The target was bovine mitochondrial thioredoxin (thioredoxin domain).

Target sequence: TFNIQDGPDFQDRVVNSETPVVVDFHAQWCGPCKILGPRLEKVVAKQHGKVVMAKVDIDDHTDLALEYEVSAVPTVLAMKNGDVVDKFVGIKDEDQLEAFLKKLIG

Starting nanobody, numbered sequentially along the chain: QLQLVESGGGLVQAGGSMRLSCAASGFIIDGYAGWHRQAPGKQRELVAKIYGEETSYDDSVKGRFTISRDNTKNTVYLQMNSLKVEDTAVYYCAAVLDYPEGYALYWGQGTQVTVSS

A model of the two together, with the target as the first chain:
């Protein structure tokens, strides 16, 4: 799991990633985000490197939130080969997160 | 309809002051609100935010700008003092509406602030 630092960082570690990436758009003022983040990290860790997790603070990276049309937090994008292939909005439980990742990984 | 409407922008001389207003209709601003700006050729950036009793500011505006909220008018303000030419930008208001699983973020259409030397 890693926090995005800037646009080039996002391009390199997410868009150009050879591994599918789940991107967690969050904010410090978002209570549900503080629950989802660790929960998603836990589920991602179980995938043994088949997916990686990136975190984007929308206050620090408003441009990325706008670019990907993120209009709510938390929002999680599934990205593969630089394309958004799936998305959910709002908090999810572990079973829902496992299902989401299974669709992404195969 | 849910919307945020910014007002108060315009042309001002460097060193001057201006107050922006952001009024919500269709929902109540009672949580997060923020002011963002986008200068020509630049990315949109957070300038000031308020959540509860806490406020936070970008370093470039600390000591010059103040965000505040008037709950009786359902309005958020940005008081801008000691304005500089580099403060020229479109200023956008953002606010949130609660829903069970998180927060929906709403944006206004923006108001232009032009600071002349």
């Amino acid at each position: 799991t890693f926090n995005i630092q800037d646009g080039p960082d996002f391009q390199d570690r997410v868009v150009n990633s050879e591994t599918p990436v789940v991107v967690d758009f969050h904010a410090q003022w978002c209570g549900p985000c503080k629950i989802l983040g660790p929960r998603l990290e836990k589920v991602v860790a179980k995938q043994h490197g088949k997916v990686v997790m990136a975190k984007v603070d929308i206050d620090d990276h408003t441009d990325l939130a706008l670019e990907y049309e993120v209009s709510a937090v938390p929002t999680v994008l599934a990205m593969k080969n630089g394309d958004v292939v799936d998305k959910f909005v709002g908090i999810k439980d572990e079973d829902q997160l496992e299902a989401f990742l299974k669709k992404l990984i195969g | 309809q849910l919307q945020l409407v910014e007002s108060g922008g315009g042309l001002v001389q460097a060193g001057g002051s201006m107050r922006l207003s952001c009024a919500a209709s269709g929902f109540i601003i009672d949580g997060y609100a923020g002011w963002h700006r986008q200068a020509p050729g630049k990315q949109r950036e957070l300038v000031a935010k308020i959540y509860g009793e806490e406020t936070s500011y970008d370093d470039s505006v600390k000591g010059r700008f103040t965000i505040s909220r008037d709950n009786t008018k359902n309005t958020v303000y940005l008081q801008m003092n000691s304005l500089k030419v580099e403060d020229t930008a479109v200023y956008y208001c953002a606010a949130v509406l609660d829903y069970p699983e998180g927060y929906a973020l709403y944006w206004g259409q923006g108001t232009q602030v032009t600071v002349s030397s």

Every structure and binding outcome described here was computed, and none was measured.

The binder substitution p.Tyr99Met, in CDR3, left the nanobody a stronger predicted binder and gave the running best. Tyr99 had only grazed target Ala72, Val73, Val89 and Gly90, and methionine made no lasting contact, so the contacts did not explain the gain.

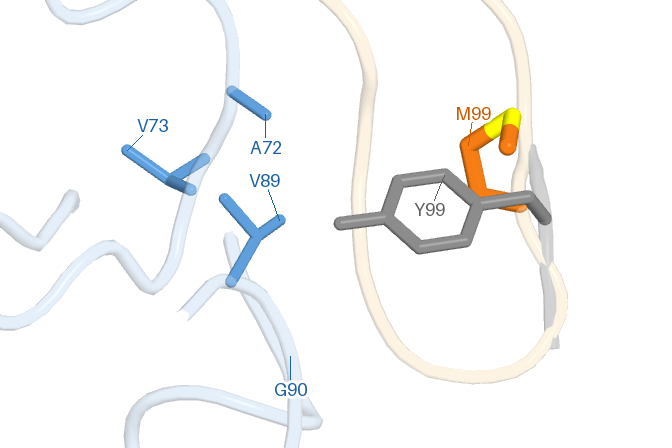
Binder p.Tyr99Met, with the old side chain gray, the new one orange, and target Ala72, Val73, Val89 and Gly90 blue. Here and below, any dashes link polar atoms that lie close in one sampled model; a bond that most other predictions lack is treated as absent in the text.

For p.Tyr32Ile, p.Glu101Tyr and p.Gly102Lys together, the prediction was greatly reduced binding. In CDR1, Tyr32 had rested on target Trp29 and hydrogen-bonded to target Asp59. In CDR3, Glu101 had lain against target Gly90 and Ile91, while Gly102 skimmed target Pro32, Val73 and Pro74. The candidate could not be placed reliably on the target and was dropped, with no single substitution to blame.

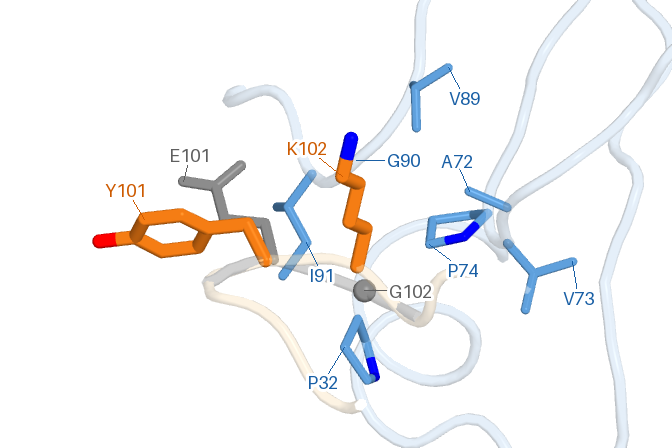
Binder p.Glu101Tyr and p.Gly102Lys beside target Pro32, Val73, Pro74, Gly90 and Ile91.

Within CDR1, p.Gly31Ser with p.Tyr32Phe increased predicted affinity, and both were carried forward. Position 31 made no steady contact either way. Phe32 kept an aromatic ring on target Trp29 but, lacking the hydroxyl, lost the hydrogen bond to target Asp59. Binder His36 also lost its hydrogen bond to target Thr62, and binder Glu101 its packing against target Ile91. These losses left the improvement unexplained.

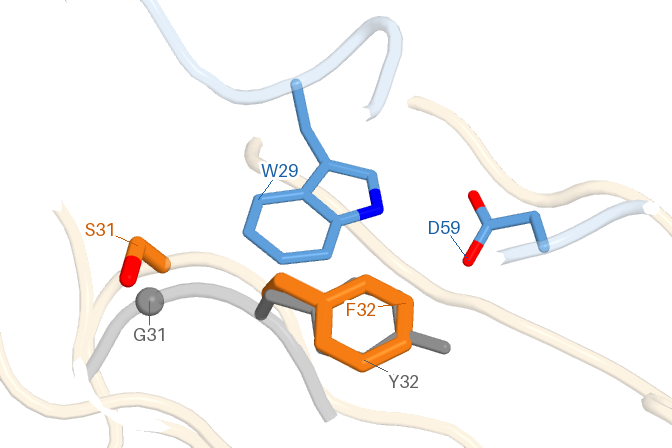
Binder p.Tyr32Phe and p.Gly31Ser with target Trp29 and Asp59.

Combining p.Tyr51Phe, p.Tyr103Asn and p.Leu105Trp left a far weaker predicted binder, which was set aside. Tyr51, in CDR2, had touched target Trp29 and hydrogen-bonded to its backbone. In CDR3, Tyr103 had covered target Trp29 and Cys30, and the backbones of binder residues 103 and 105 had paired with target Val73 and Ser71, respectively. No dependable complex emerged, perhaps because of the lost ring at 103 or the added bulk at 105.

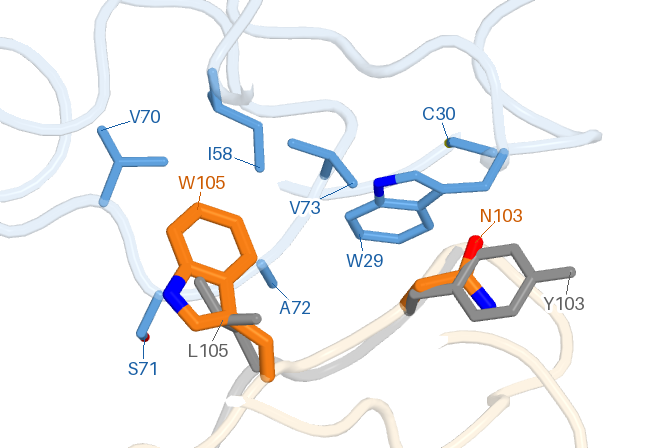
Binder p.Tyr103Asn and p.Leu105Trp near target Trp29, Cys30, Ser71 and Val73.

With p.Tyr103Leu and p.Leu105Tyr, the prediction was sharply reduced binding, and the running best stood. The binding geometry was too uncertain to show new contacts. Leucine may have been a poor replacement for a flat ring against target Trp29 and Cys30, or tyrosine too large beside target Ser71.

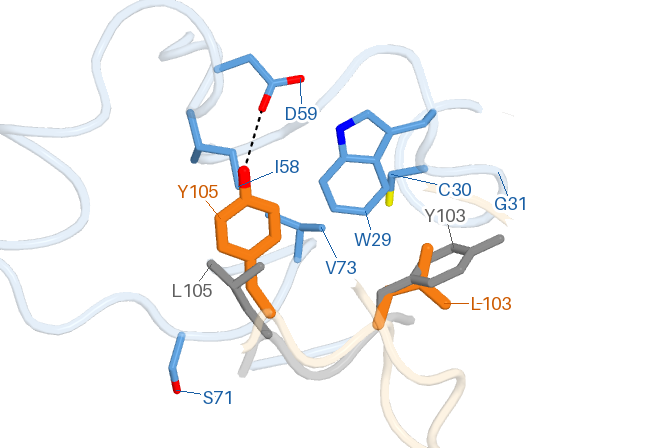
Binder p.Tyr103Leu and p.Leu105Tyr near target Trp29, Cys30, Ser71 and Val73.

The set p.Tyr51Val, p.Tyr103Pro and p.Leu105Ile greatly decreased predicted affinity and was discarded, having yielded no credible bound arrangement. It stripped aromatic rings from around target Trp29. Proline also lacks an amide hydrogen and constrains the chain, so it may have upset the backbone pairing of binder position 103 with target Val73.

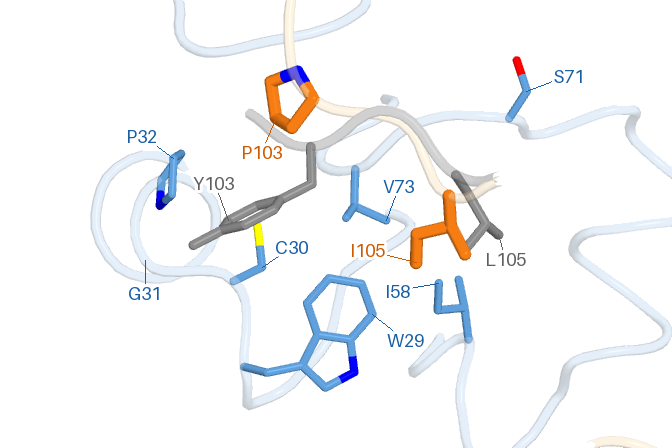
Binder p.Tyr103Pro and p.Leu105Ile, overlaid on the earlier design's pose, with target Trp29, Cys30, Ser71 and Val73.

Introducing p.Tyr51Glu, p.Val96Trp and p.Leu105Tyr made the nanobody a much weaker binder in prediction, and none was kept. Both Tyr51 and the CDR3 residue Val96 had leaned on target Trp29. A charge or a bulky ring beside that indole could have been disruptive, as could tyrosine beside target Ser71, but no trustworthy structure was available to tell.

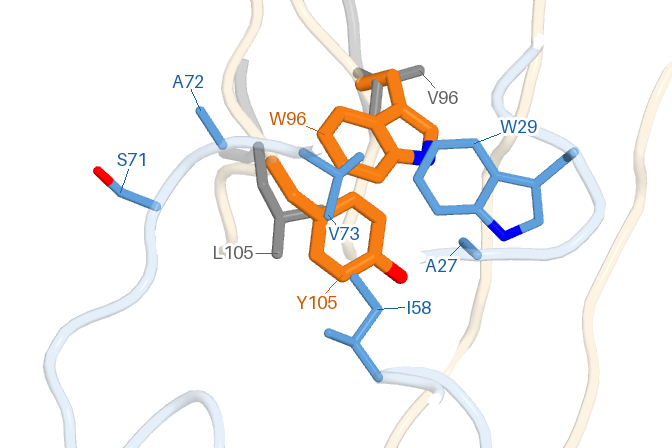
Binder p.Leu105Tyr and p.Val96Trp, overlaid on the earlier design's pose, with target Trp29, Ile58 and Ser71.

For p.Phe32Ile with p.Tyr103Phe, the computed verdict was greatly reduced binding, and the candidate, which had no well-defined placement, was rejected. Both original rings had met target Trp29. Isoleucine at 32 had now appeared in two severe losses, suggesting a need for a ring there, although removal of the Tyr103 hydroxyl could also have mattered.

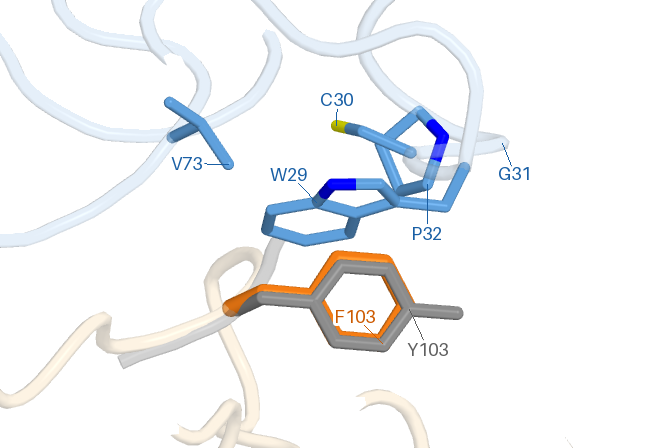
Binder p.Tyr103Phe with target Trp29, Cys30, Gly31, Pro32 and Val73.

Within CDR3, p.Glu101His with p.Leu105Ile increased predicted affinity and became the running best. Both positions kept their backbone hydrogen bonds, to target Ile91 and Ser71 respectively. His101 packed against target Ile91 as well as Gly90, and Ile105 reached target Ala72 as well as Ser71. Isoleucine branches closer to the backbone than leucine, which may have suited this loop, though neither substitution was isolated.

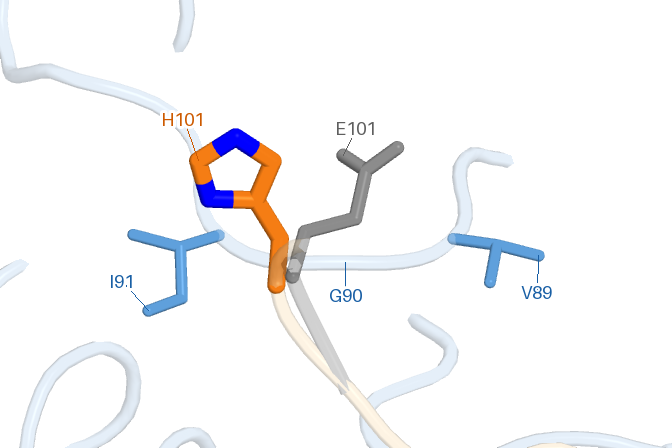
Binder p.Glu101His with target Val89, Gly90 and Ile91.

The pair p.His101Leu and p.Ile105Thr left a far weaker predicted binder and was not retained. The old residues had held target Gly90 and Ile91 on one loop and Ser71 and Ala72 on another. Disturbing both attachments may have been too costly, but the new complex was too uncertain to inspect.

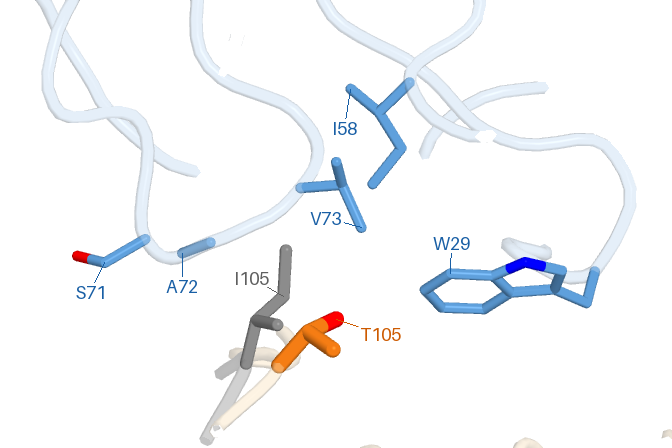
Binder p.Ile105Thr, overlaid on the earlier design's pose, with target Ser71, Ala72 and Val73.

For p.Gly102Tyr alone, the prediction was enhanced binding, and the substitution was adopted. Glycine had merely brushed target Pro32, Val73 and Pro74, whereas tyrosine settled against target Ala72 and the strand residue Val89. Covering this nonpolar patch probably outweighed the loss of packing between binder His101 and target Gly90.

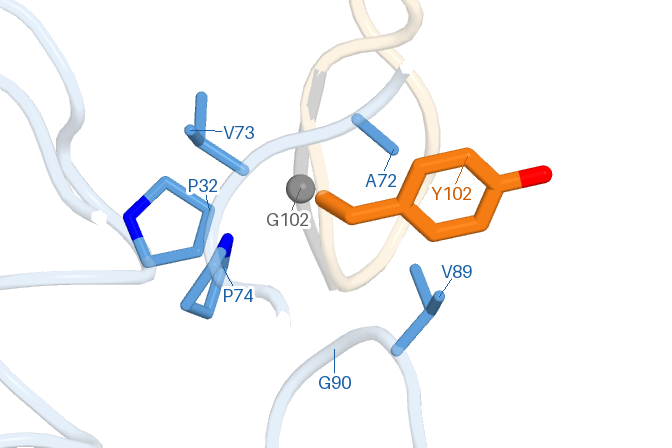
Binder p.Gly102Tyr with target Pro32, Ala72, Val73, Pro74 and Val89.

The p.His101Asp substitution did not appreciably alter predicted affinity, so histidine stayed. Aspartate preserved the packing and backbone pairing with target Ile91, added a hydrogen bond to that residue's backbone and touched target Gly90. That these additions brought no clear gain suggested that the main chain did much of the work here.

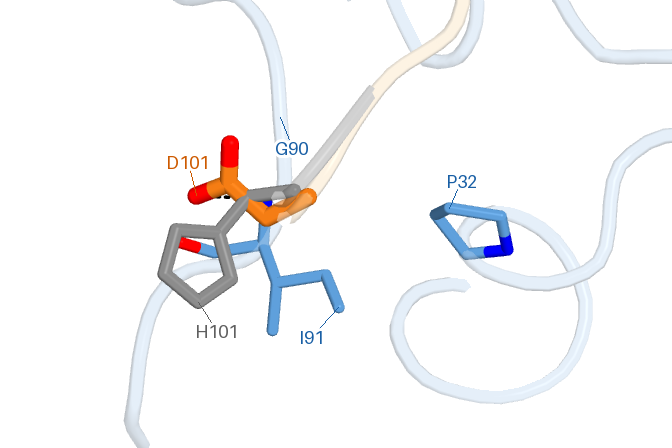
Binder p.His101Asp with target Pro32, Gly90 and Ile91.

On its own, p.Ile105Thr left a weaker predicted binder, and isoleucine was retained. Threonine kept the backbone pairing with target Ser71 and gained a further hydrogen bond to its backbone, but no longer packed against target Ala72. Since both side chains are beta-branched, nonpolar reach seemed more valuable than the added polar bond.

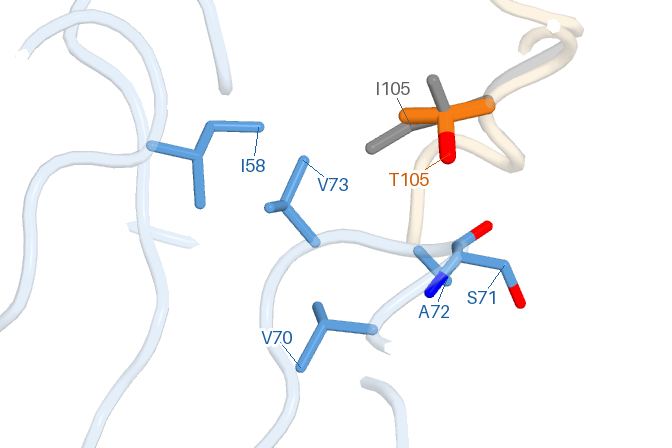
Binder p.Ile105Thr with target Ile58, Ser71, Ala72 and Val73.

For p.Phe32Tyr, the prediction was essentially unchanged binding, and phenylalanine remained. Either ring lay against target Trp29, and binder His36 regained its hydrogen bond to target Thr62. The hydroxyl appeared to matter little in this setting.

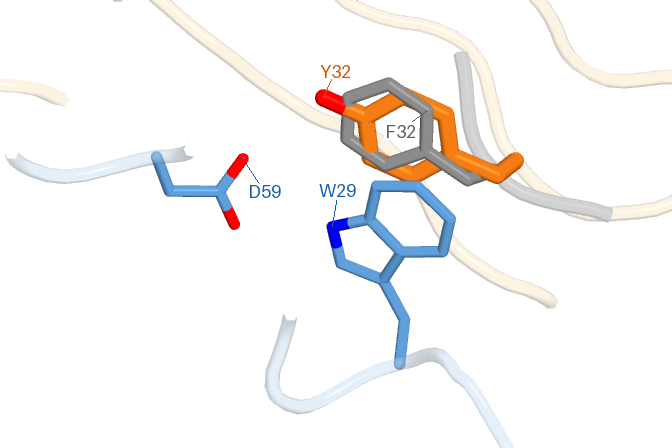
Binder p.Phe32Tyr with target Trp29 and Asp59.

Pairing p.Phe32Tyr with p.Tyr51Val made little difference to predicted affinity, and the running best held. Tyr32 and Val51 both touched target Trp29, though valine could not supply the hydrogen bond to its backbone, and the bond from binder His36 to target Thr62 returned. This tolerance, with that of Ile105, pointed to Pro103 as the likely liability in the earlier candidate containing all three.

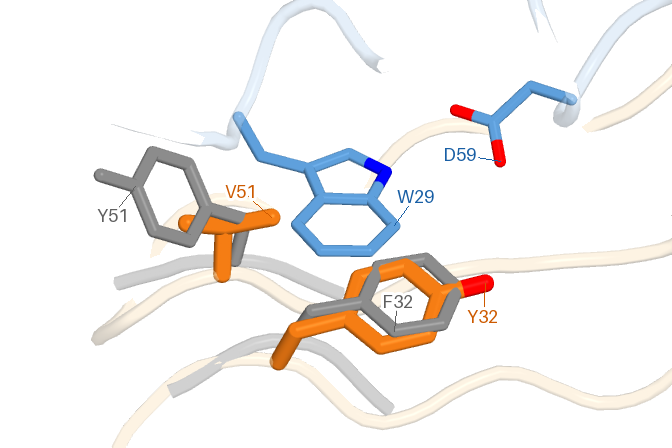
Binder p.Phe32Tyr and p.Tyr51Val with target Trp29 and Asp59.

Together, p.Ile29Ser, p.Met99Tyr and p.His101Glu gave a stronger predicted binder and were carried forward. Binder position 29, in CDR1, had no steady contact before or after, Tyr99 only grazed target Pro32, and Glu101 held target Ile91 as histidine had. Nearby, binder Tyr103 gained a hydrogen bond to the backbone of target Gly31, and binder Ile105 reached target Val73. CDR3 may have seated better, but no single substitution could be credited, and the return of Tyr99 showed that methionine was dispensable.

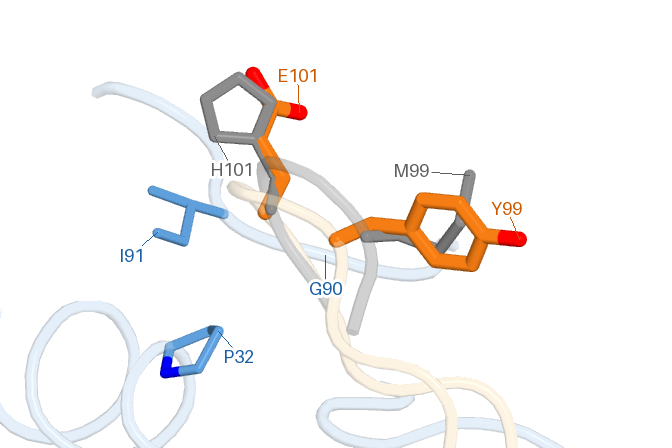
Binder p.His101Glu and p.Met99Tyr with target Pro32, Gly90 and Ile91.

For p.Phe32Trp, p.Tyr102Thr and p.Tyr103Trp, the prediction was greatly reduced binding, and the candidate was dropped. Both tryptophans kept the packing partners of the smaller rings, but Trp103 lacked the hydrogen bond to target Gly31. Thr102 exchanged contact with target Ala72 and Val89 for a hydrogen bond to the backbone of target Val73, while binder Ile105 traded target Val73 for Trp29. Uncovering the nonpolar patch and crowding by the larger rings were both plausible causes.

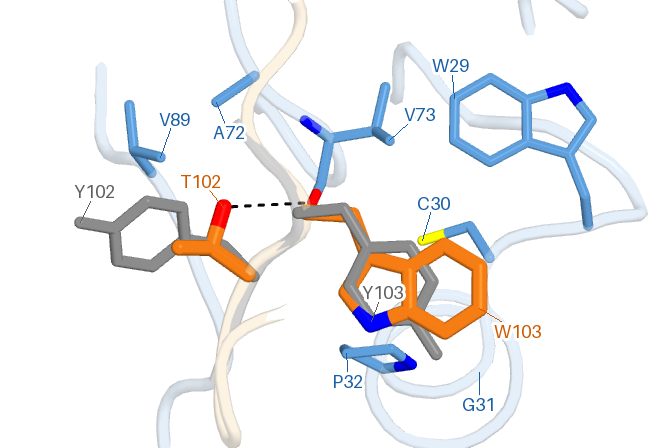
Binder p.Tyr103Trp and p.Tyr102Thr with target Trp29, Gly31, Ala72, Val73 and Val89.

The best design overall differed from the start by p.Ile29Ser, p.Gly31Ser, p.Tyr32Phe, p.Gly102Tyr and p.Leu105Ile. It was predicted to bind far better than the start, through a confidently modelled interface.

Its sequence: QLQLVESGGGLVQAGGSMRLSCAASGFISDSFAGWHRQAPGKQRELVAKIYGEETSYDDSVKGRFTISRDNTKNTVYLQMNSLKVEDTAVYYCAAVLDYPEYYAIYWGQGTQVTVSS

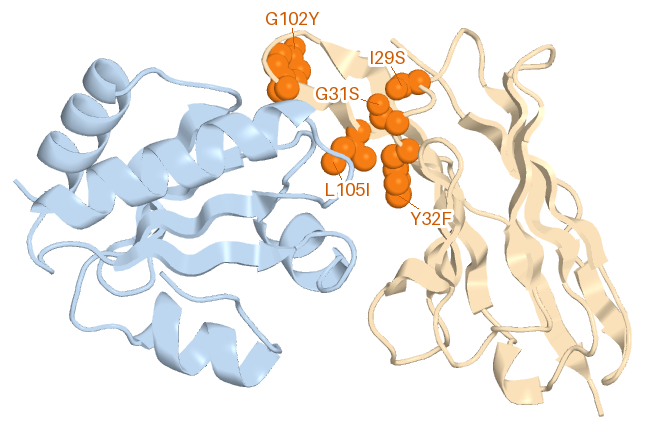
The whole final complex, with the target pale blue, the binder pale orange and side chains that differ from the start as orange spheres.

The predictions favored a binder that surrounded target Trp29 with nonpolar surface: phenylalanine or tyrosine at 32, tyrosine or valine at 51, valine at 96 and tyrosine at 103. They also favored CDR3 backbone pairing from positions 101, 103 and 105 to target Ile91, Val73 and Ser71. Position 101 accepted glutamate, histidine or aspartate, whereas 102 did best with tyrosine over target Ala72 and Val89, and 105 with isoleucine. Binder Lys49 formed a salt bridge with target Asp59, and framework residues His36, Gln43, Arg44 and Trp107 met the target's helical Thr62, Asp63 and Leu66, though none of these was varied. The predictions argued against threonine at 105 and, on the evidence of combined substitutions only, against isoleucine at 32, large aromatic residues at 105 and replacing Tyr103.